# Supplementary Note: Stepwise Substitutions in an Fv Against Photosystem Reaction Center Subunit H

## Target and site

The target is photosystem reaction center subunit H from an unclassified member of Candidatus Methanoperedenaceae; the sequence used may be one domain of the protein.

Target sequence: MAKILAKSLFNKNVMLMDGSRLGIATNVIMDSHGGELVYLVVKPDIGVDIEKYEKQDNSIKIPFIAVRAAKDYALVDETLLV

The site combines strand residues R68, A69, A70, Y73 and L75 with loop residues M17, D18, G19, K71, D72 and D77. It is chemically mixed. R68 and K71 are basic, D18, D72 and D77 are acidic, and M17, A70 and L75 offer small nonpolar patches.

The binder is an antibody Fv, with chains VH and VL, each numbered sequentially from its first residue.

Starting design: VH: QVQLQESGAEVMKPGASVKISCKATGYTFTGYAMEWVKQRPGHGLEWIGEIDPGDGETYYNEKFKGKATFTADTSSNTAYMQLSSLTSEDSAVYYCARSFIGLDYWGQGTTLTVSS VL: DIELTQSPATLSVTPGDSVSLSCRASQSVDIILHWYQQKSHESPRLLIKYASTLASGIPSRFSGSGSGTDFTLSINSVETEDFGMYFCQQDYQYTDTFGGGTKLEIK

Folding the sequences together gives this model.
Amino acid sequence: MAKILAKSLFNKNVMLMDGSRLGIATNVIMDSHGGELVYLVVKPDIGVDIEKYEKQDNSIKIPFIAVRAAKDYALVDETLLV
Amino acid sequence: QVQLQESGAEVMKPGASVKISCKATGYTFTGYAMEWVKQRPGHGLEWIGEIDPGDGETYYNEKFKGKATFTADTSSNTAYMQLSSLTSEDSAVYYCARSFIGLDYWGQGTTLTVSS
Amino acid sequence: DIELTQSPATLSVTPGDSVSLSCRASQSVDIILHWYQQKSHESPRLLIKYASTLASGIPSRFSGSGSGTDFTLSINSVETEDFGMYFCQQDYQYTDTFGGGTKLEIK
């Protein structure tokens, strides 16, 4: 897992490994025990197929284990999604 | 079509300041960071820093703090880099580039020559 | 800062040869490493993103591999338009760095 501050992900582009855009990161969900990031909350682009993702309200949740973030964007490795 | 159009070549004297512009077209300017890169013969590519035009936040390579200053004008979709206290070491080609996944679109480059 | 070391500095090849270019990072960058091509008198062009994903419009003779600190750009059957400079770049944390470049030239 990359050493990335949760604040640095807010309002960043969320990309899939194939280069397509999933949406915009809007929030994070943390583990209450150690403050570890557990999920990235993403508002998906209109038209993106979201059926395979776990939902939260009008958004989707991405397990943080699958997030390979960089300074200007977040990259999702779909092979790490269950 | 995404396009980044930089301002024209500059010839400057040591000690002066210069402002290079980068006009963006073909995409939502405030949705992507703009990065600046220096290229000198024999020195490859050097990252100078970036600006997020949406909120105006800037990040600089420590080497260029005090040398480079970034601004962006969202009404004209133009990013700017000002270089101050010019020396011959500032002679280079300067690129603006859009940050998406890597630097996916680049300006044509602005040649700066600093000579006495 | 994370240093990127490219080798070799120059590759001299004949069109049709297959080549590999190396980029080594001074510390892990995960897969957050990109490759660029720059032909003479042109701006750089993104070739490979995230170590192994081809950028849009890039021919399949280009491929990338690696993670952590060791990365490779491969060109299967070099064509005459492939000659030029190749740079790796990492954007893993708050600063970018570029490798020093590998020049691919005709033998």

In the starting model, VH E35 and E50 form salt bridges with target K71, although both also lie near the like-charged D72. In CDR-H3, S99 hydrogen-bonds to D72, while F100 and I101 pack on M15. In VL, D30 pairs with R68, D96 pairs with K71, and H34 hydrogen-bonds to Y73. I31 packs on R68, I32 on A70, Y50 on L75 and Y92 on A2.

Both the structures and the outcomes below are computed, since each binding label derives from interface scores on predicted models, not from measurement. Every step starts from the baseline, the best design so far. A step that improves on it becomes the new baseline, and its substitutions are carried forward; otherwise they are dropped.

## VL T95V

This step makes one substitution in CDR-L3, T95V. Computed binding is essentially unchanged, and the baseline stays as it was. Neither T95 nor V95 has a steady contact with the target, which fits a neutral result. Small shifts appear elsewhere: VL D91 and D96 now pack on K71, and VH S99 loses its hydrogen bond to D72.

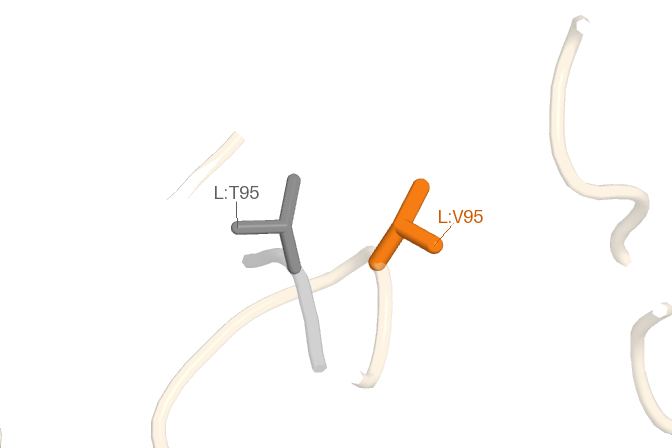
VL T95V, with the old side chain in gray and the new one in orange; no target residue, which would be blue, is close enough to be drawn. Throughout, dashed lines are the polar contacts of just the one model drawn; only those that persist from model to model count as bonds in the text.

## VL Y50D + D91K

Two VL substitutions are made together, Y50D in CDR-L2 and D91K in CDR-L3. Predicted binding is weaker, so the baseline is kept. Y50 packs on target L75, and D91 makes light contact with A70, K71 and Y73. The model places neither new side chain reliably. An acid at position 50 is probably a poor substitute for an aromatic ring beside nonpolar L75, but the pair cannot be separated.

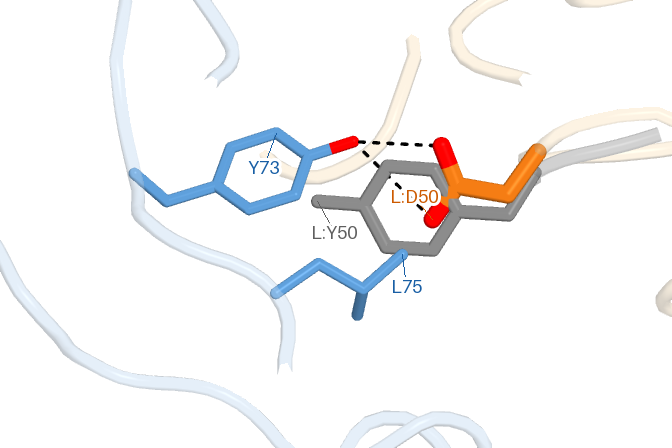
VL Y50D, shown with target residues Y73 and L75.

## VH A33K + F100K

Two lysines enter VH, A33K in CDR-H1 and F100K in CDR-H3. The pair is superior by the score and becomes the new baseline. A33 has no steady contact, whereas K33 forms a salt bridge with target D72. F100 packs on M15; K100 packs on G19 instead. The close approach of VH E35 to D72 disappears, as do the S99 hydrogen bond to D72 and the I101 packing on M15. The new opposite-charge pairing with D72 is a likely contributor, though the separate share of each lysine is unknown.

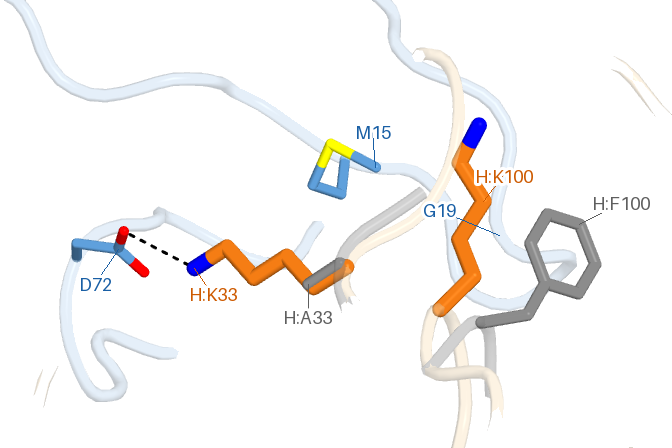
VH A33K and F100K, with the old binder laid onto the new pose, near target residues M15, G19 and D72.

## VL D30N

A single substitution in CDR-L1, D30N, is made here. There is a large predicted loss, and the baseline stays. D30 forms a salt bridge with target R68. Asparagine is similar in size but carries no charge, and its placement in the model is not dependable. Because nothing else changes, the drop can be assigned to this position, and the lost negative charge opposite R68 is the likely reason.

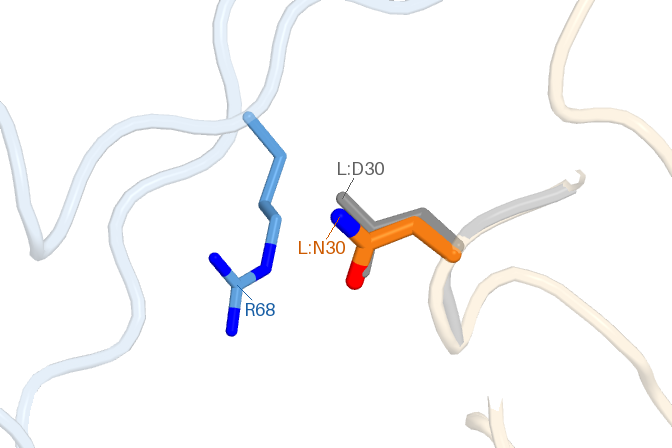
VL D30N, with the variant laid onto the earlier design's pose, near target residue R68.

## VH K100Q + I101G + VL Q93E

Three substitutions are combined: K100Q and I101G in CDR-H3, and Q93E in CDR-L3. Computed binding goes down, and none of them is retained. K100 packs on target G19, I101 packs on D18 and G19, and VL Q93 grazes K71. None of the three replacements has a trustworthy position in the model. The contacts therefore do not show which change is responsible.

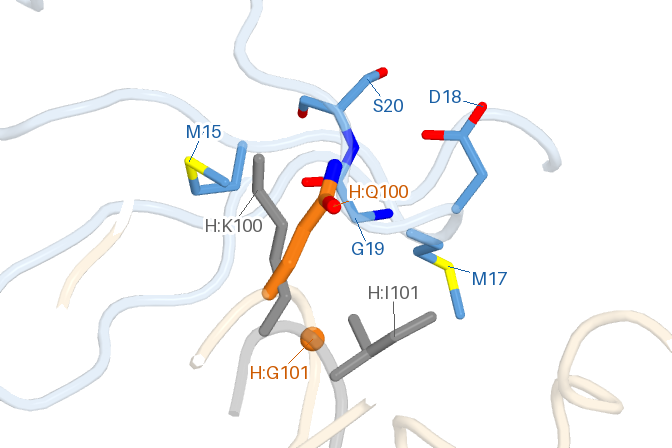
VH K100Q and I101G, near target residues M15, M17, D18, G19 and S20.

## VH Y59R + VL Y50Q + Y92A

This step joins Y59R in CDR-H2 with Y50Q in CDR-L2 and Y92A in CDR-L3. Together they are computed to be strongly unfavorable, and the baseline is unchanged. VH Y59 has no steady contact. VL Y50 now packs on both M17 and L75 of the target, and the backbone of VL Y92 hydrogen-bonds with the backbone of K71. The new residues cannot be placed with confidence. Loss of the Y50 ring from a nonpolar patch may contribute, but the three effects are not separated.

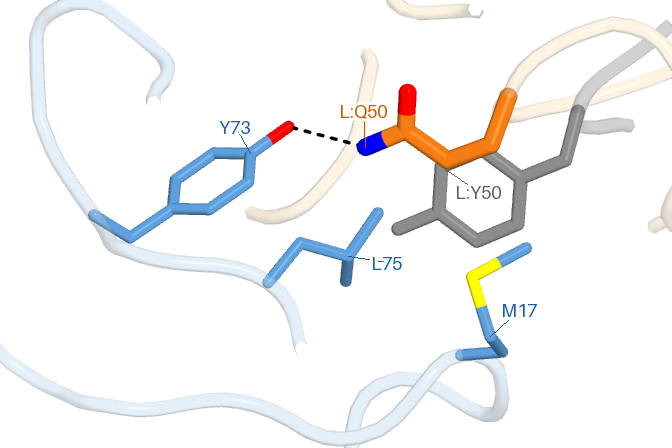
VL Y50Q, near target residues M17, Y73 and L75.

## VH I101A

One CDR-H3 substitution, I101A, is tested alone. Computed binding goes up, and A101 joins the baseline. I101 packs on target D18 and G19; A101 only brushes M17, D18 and G19. The gain thus comes with less contact, not more. A plausible reading is that a bulky nonpolar side chain is poorly matched to a spot beside charged D18, so a small one suits it better.

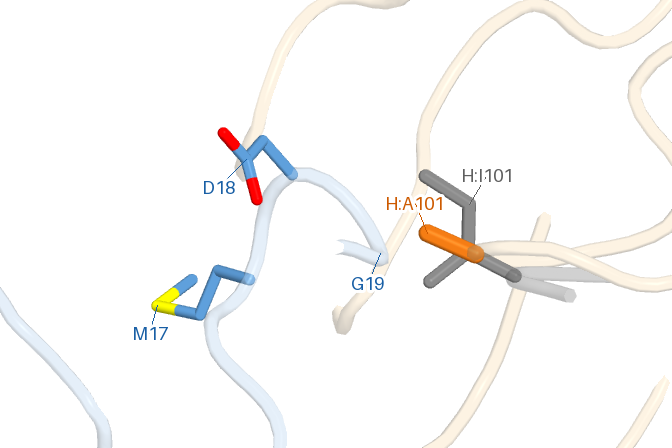
VH I101A, near target residues M17, D18 and G19.

## VL Q93E

The CDR-L3 substitution Q93E is now made by itself. It is inferior by the score, and Q93 remains in the baseline. Both side chains touch target K71 only lightly. An acid near a lysine might be expected to help, yet the prediction says otherwise, and the contacts offer no explanation.

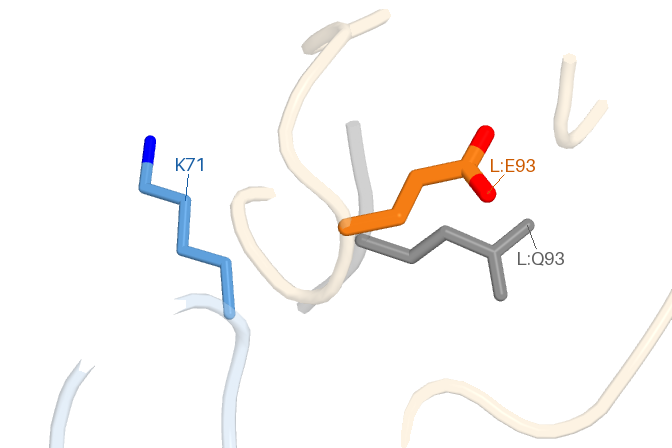
VL Q93E, near target residue K71.

## VL T53V + Q93E + Y94R + T95P

Four VL substitutions are made at once: T53V in CDR-L2, and Q93E, Y94R and T95P in CDR-L3. Predicted binding is stronger, and all four are carried forward. T53 grazes target M17, while V53 packs on it. Y94 packs on K71; R94 keeps that packing and adds a salt bridge with D72, at the price of a like charge close to K71. E93 still touches K71 only lightly, and position 95 remains without steady contact. Better nonpolar contact between V53 and M17 may be part of the gain. E93 was unfavorable alone in the previous step, so its role within this group is unclear.

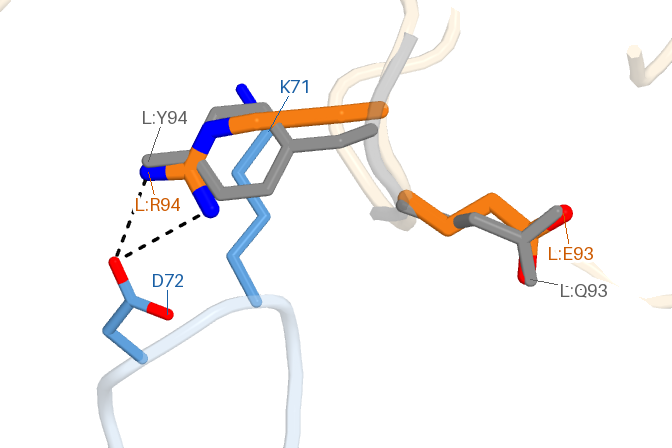
VL Y94R and Q93E, near target residues K71 and D72.

## VL I31H + I32W + K49I + Y92Q

This step changes four VL positions: I31H and I32W in CDR-L1, the framework substitution K49I, and Y92Q in CDR-L3. The result is a large predicted loss, and the baseline is kept. Beforehand, I31 packs on target L75 and D77, I32 packs on A70, and K49 lightly touches M17 and D18. Y92 packs on A70 and keeps its backbone hydrogen bond with K71. No replacement has a reliable pose. Tryptophan is much larger than isoleucine and may not fit against A70, but no single change can be singled out.

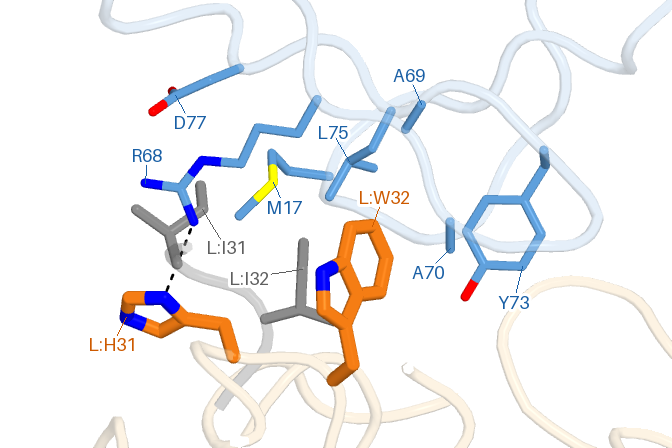
VL I32W and I31H, near target residues M17, R68, A69, A70, Y73, L75 and D77.

## VH E57S + S99Q + L103F

Three VH substitutions are combined, E57S in CDR-H2 with S99Q and L103F in CDR-H3. The set is computed to be favorable and becomes the new baseline. Positions 57 and 103 lack steady target contact before and after. S99 has none either, and Q99 just reaches K71. Elsewhere, the side chain of VL K49 gains a hydrogen bond to the backbone of target M17. These modest changes do not clearly account for the improvement, nor do they show which substitution matters.

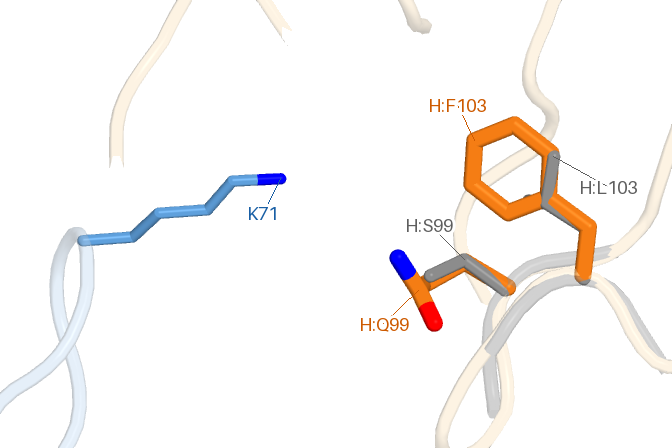
VH S99Q and L103F, near target residue K71.

## VL R94N

R94N, in CDR-L3, is the only substitution here. Predicted binding holds level, and the baseline keeps R94. The arginine packs on target K71, pairs with D72 and sits close to the like charge of K71. N94 retains only the packing. The attraction to D72 and the repulsion from K71 may roughly offset each other, which would explain why losing both costs little.

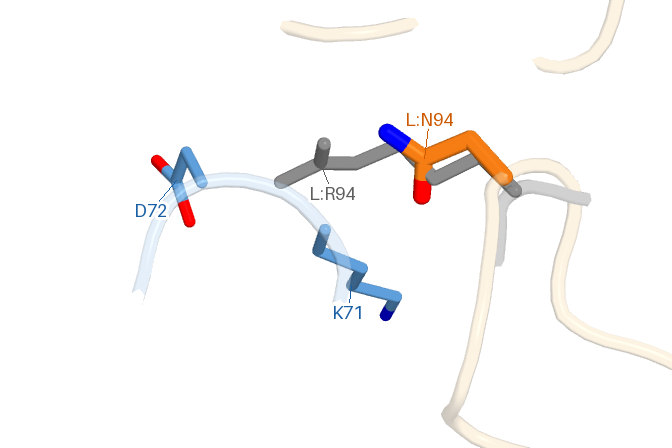
VL R94N, near target residues K71 and D72.

## VL D30L + D91H + Y92I + D96V

Four VL substitutions are made together: D30L in CDR-L1, and D91H, Y92I and D96V in CDR-L3. Predicted binding is far weaker, and all four are dropped. In the baseline, D30 packs on and pairs with target R68, while D91 and D96 both form salt bridges with K71. Y92 packs on A70 and makes its backbone hydrogen bond with K71. The new side chains are not placed dependably. Removing three acids that face two basic target residues is a likely cause, though the share of each is unresolved.

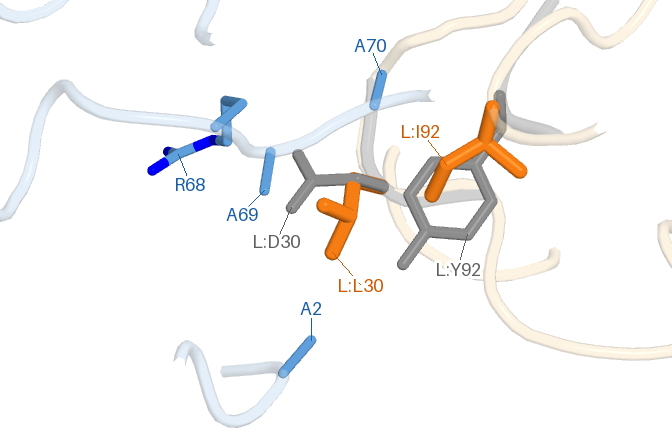
VL D30L and Y92I, with the variant laid onto the earlier design's pose, near target residues A2, R68, A69 and A70.

## VH K100P + VL E93Q

This step pairs K100P in CDR-H3 with E93Q in CDR-L3. The pair is inferior by the score, so K100 and E93 stay. K100 packs on target G19, whereas P100 makes only slight contact with M15 and G19. Position 93 touches K71 lightly in either form. VH E50 gains a salt bridge with K71 and VL Y50 a hydrogen bond to Y73, but the D91 salt bridge with K71 and the K49 hydrogen bond to M17 are lost. Proline lacks lysine's long, charged side chain, which may matter here; the E93Q contribution is not isolated.

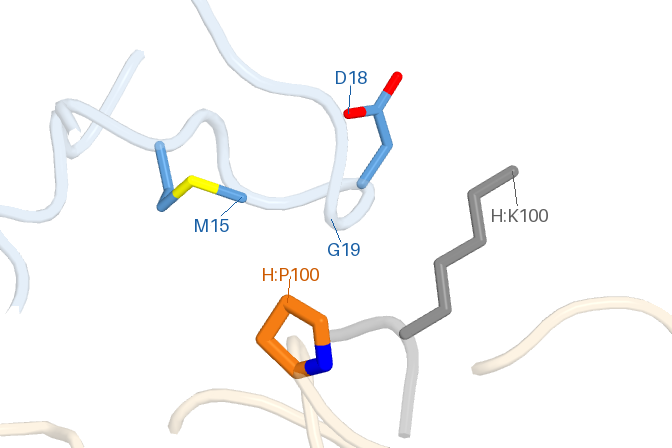
VH K100P, near target residues M15, D18 and G19.

## VL V53Y + D91W

Two VL substitutions introduce aromatic residues, V53Y in CDR-L2 and D91W in CDR-L3. Computed binding goes down, and the baseline stands. V53 packs on target M17, but Y53 only skims D77 and T79. W91 packs on A70, K71 and Y73, yet the D91 salt bridge with K71 is gone. VL I31 also loses its packing on L75 and D77, and K49 its hydrogen bond to M17, while VH A101 gains packing on D18. The extra aromatic surface apparently does not make up for what is lost, among it the charge pairing with K71.

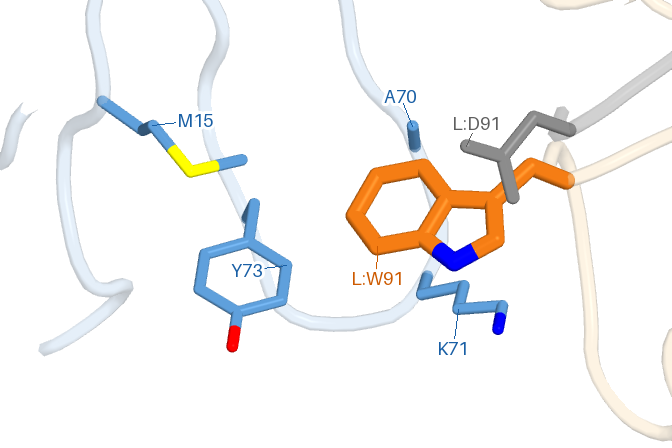
VL D91W, near target residues M15, A70, K71 and Y73.

## VH K100P + A101I + VL I31V

K100P and A101I in CDR-H3 are combined with I31V in CDR-L1. Together they bring a large predicted loss, and the baseline is retained. P100 packs on target M15 and I101 on M15 and G19, so CDR-H3 gains nonpolar contact. On the VL side, I31 packs on L75 and D77, whereas V31 merely touches R68. The K49 hydrogen bond to M17 and the Y92 packing on A70 also vanish. Valine's smaller side chain may be too short to keep the I31 contacts, but the three changes cannot be told apart.

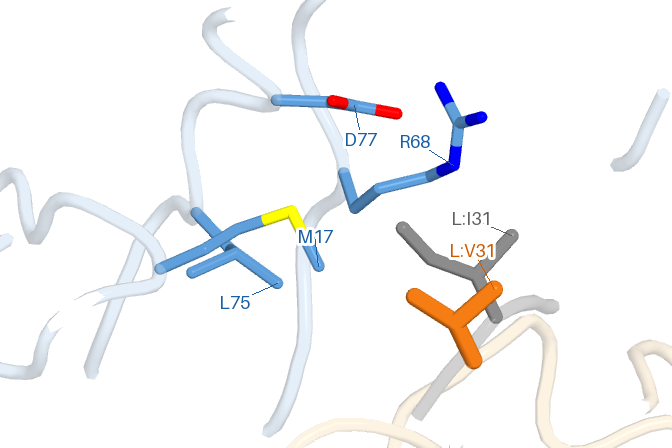
VL I31V, near target residues M17, R68, L75 and D77.

## VL Y50K + D91E

Y50K in CDR-L2 and D91E in CDR-L3 are made together. The combination is computed to be highly unfavorable, and the baseline is unchanged. Y50 packs on target M17 and L75, and D91 forms a salt bridge with K71. Neither K50 nor E91 has a dependable pose. Lysine swaps an aromatic ring for a flexible charged chain beside nonpolar residues, a likely penalty. E91 keeps the negative charge but is longer, and its effect remains unknown.

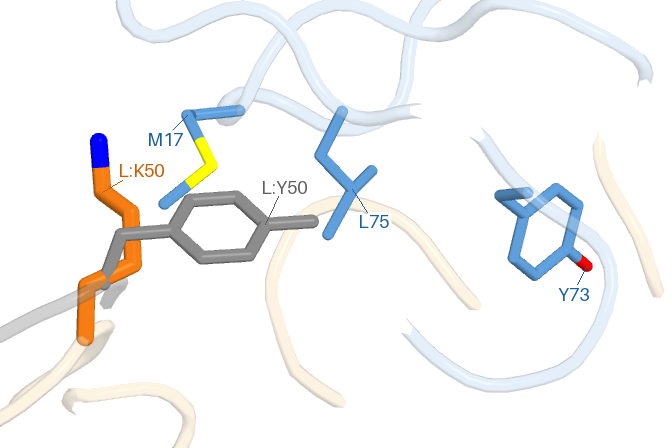
VL Y50K, near target residues M17, Y73 and L75.

## Final design

The overall best is the baseline set by VH E57S + S99Q + L103F, which also carries VH A33K, F100K and I101A and VL T53V, Q93E, Y94R and T95P. Its predicted binding is far stronger than that of the starting design. Whether it binds in reality is unknown.

Final design: VH: QVQLQESGAEVMKPGASVKISCKATGYTFTGYKMEWVKQRPGHGLEWIGEIDPGDGSTYYNEKFKGKATFTADTSSNTAYMQLSSLTSEDSAVYYCARQKAGFDYWGQGTTLTVSS VL: DIELTQSPATLSVTPGDSVSLSCRASQSVDIILHWYQQKSHESPRLLIKYASVLASGIPSRFSGSGSGTDFTLSINSVETEDFGMYFCQQDYERPDTFGGGTKLEIK

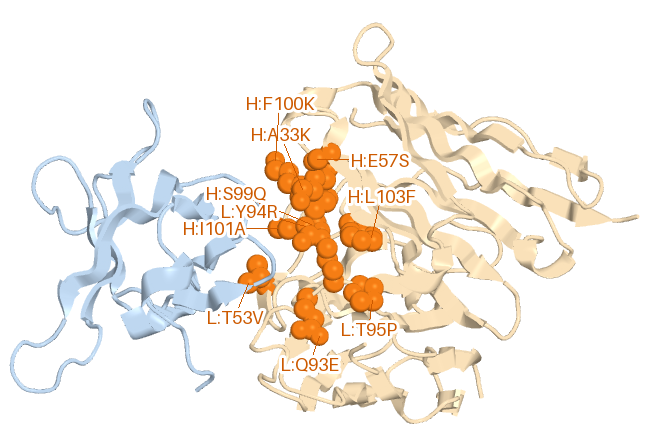
The whole final complex, with the target in pale blue, the binder in pale orange, and the side chains that differ from the start as orange spheres.

## What this target wants from a binder

The predictions favor a VL-centered interface built on acids facing the target's basic residues. The clearest case is VL position 30, where aspartate pairs with R68: asparagine alone brings a large predicted loss, and leucine appears in another heavily losing group. Aspartates at VL 91 and 96 both pair with K71. Every change tried at either position falls in a losing combination, so keeping them is favored, though neither is proven individually.

Around these charges, the predictions favor nonpolar and aromatic side chains. VL Y50 covers M17 and L75, and aspartate, glutamine and lysine there all belong to losing sets. Isoleucine at VL 31 and 32 suits L75, D77 and A70, while Y92 packs on A70 and its backbone bonds to K71. Valine at VL 53 suits M17 better than tyrosine does in the models, again only within combinations. VL K49 adds a hydrogen bond to the M17 backbone.

VH contributes less direct contact in the final model. Lysine at position 100, beside G19, is favored over glutamine and proline, both seen only in losing groups. At position 101, alanine is favored over isoleucine in a direct comparison. K33 arrives with K100 in a favorable pair, but its salt bridge with D72 is not among the final design's main contacts.

Some positions are permissive or unresolved. VL 94 accepts arginine or asparagine about equally, and VL 95 tolerates valine. Glutamate at VL 93 is unfavorable alone yet present in the best design. What the predictions advise against is removing the acids opposite R68 and K71, replacing the Y50 ring with a polar or charged chain, and adding bulk at VH 101 merely to gain contact.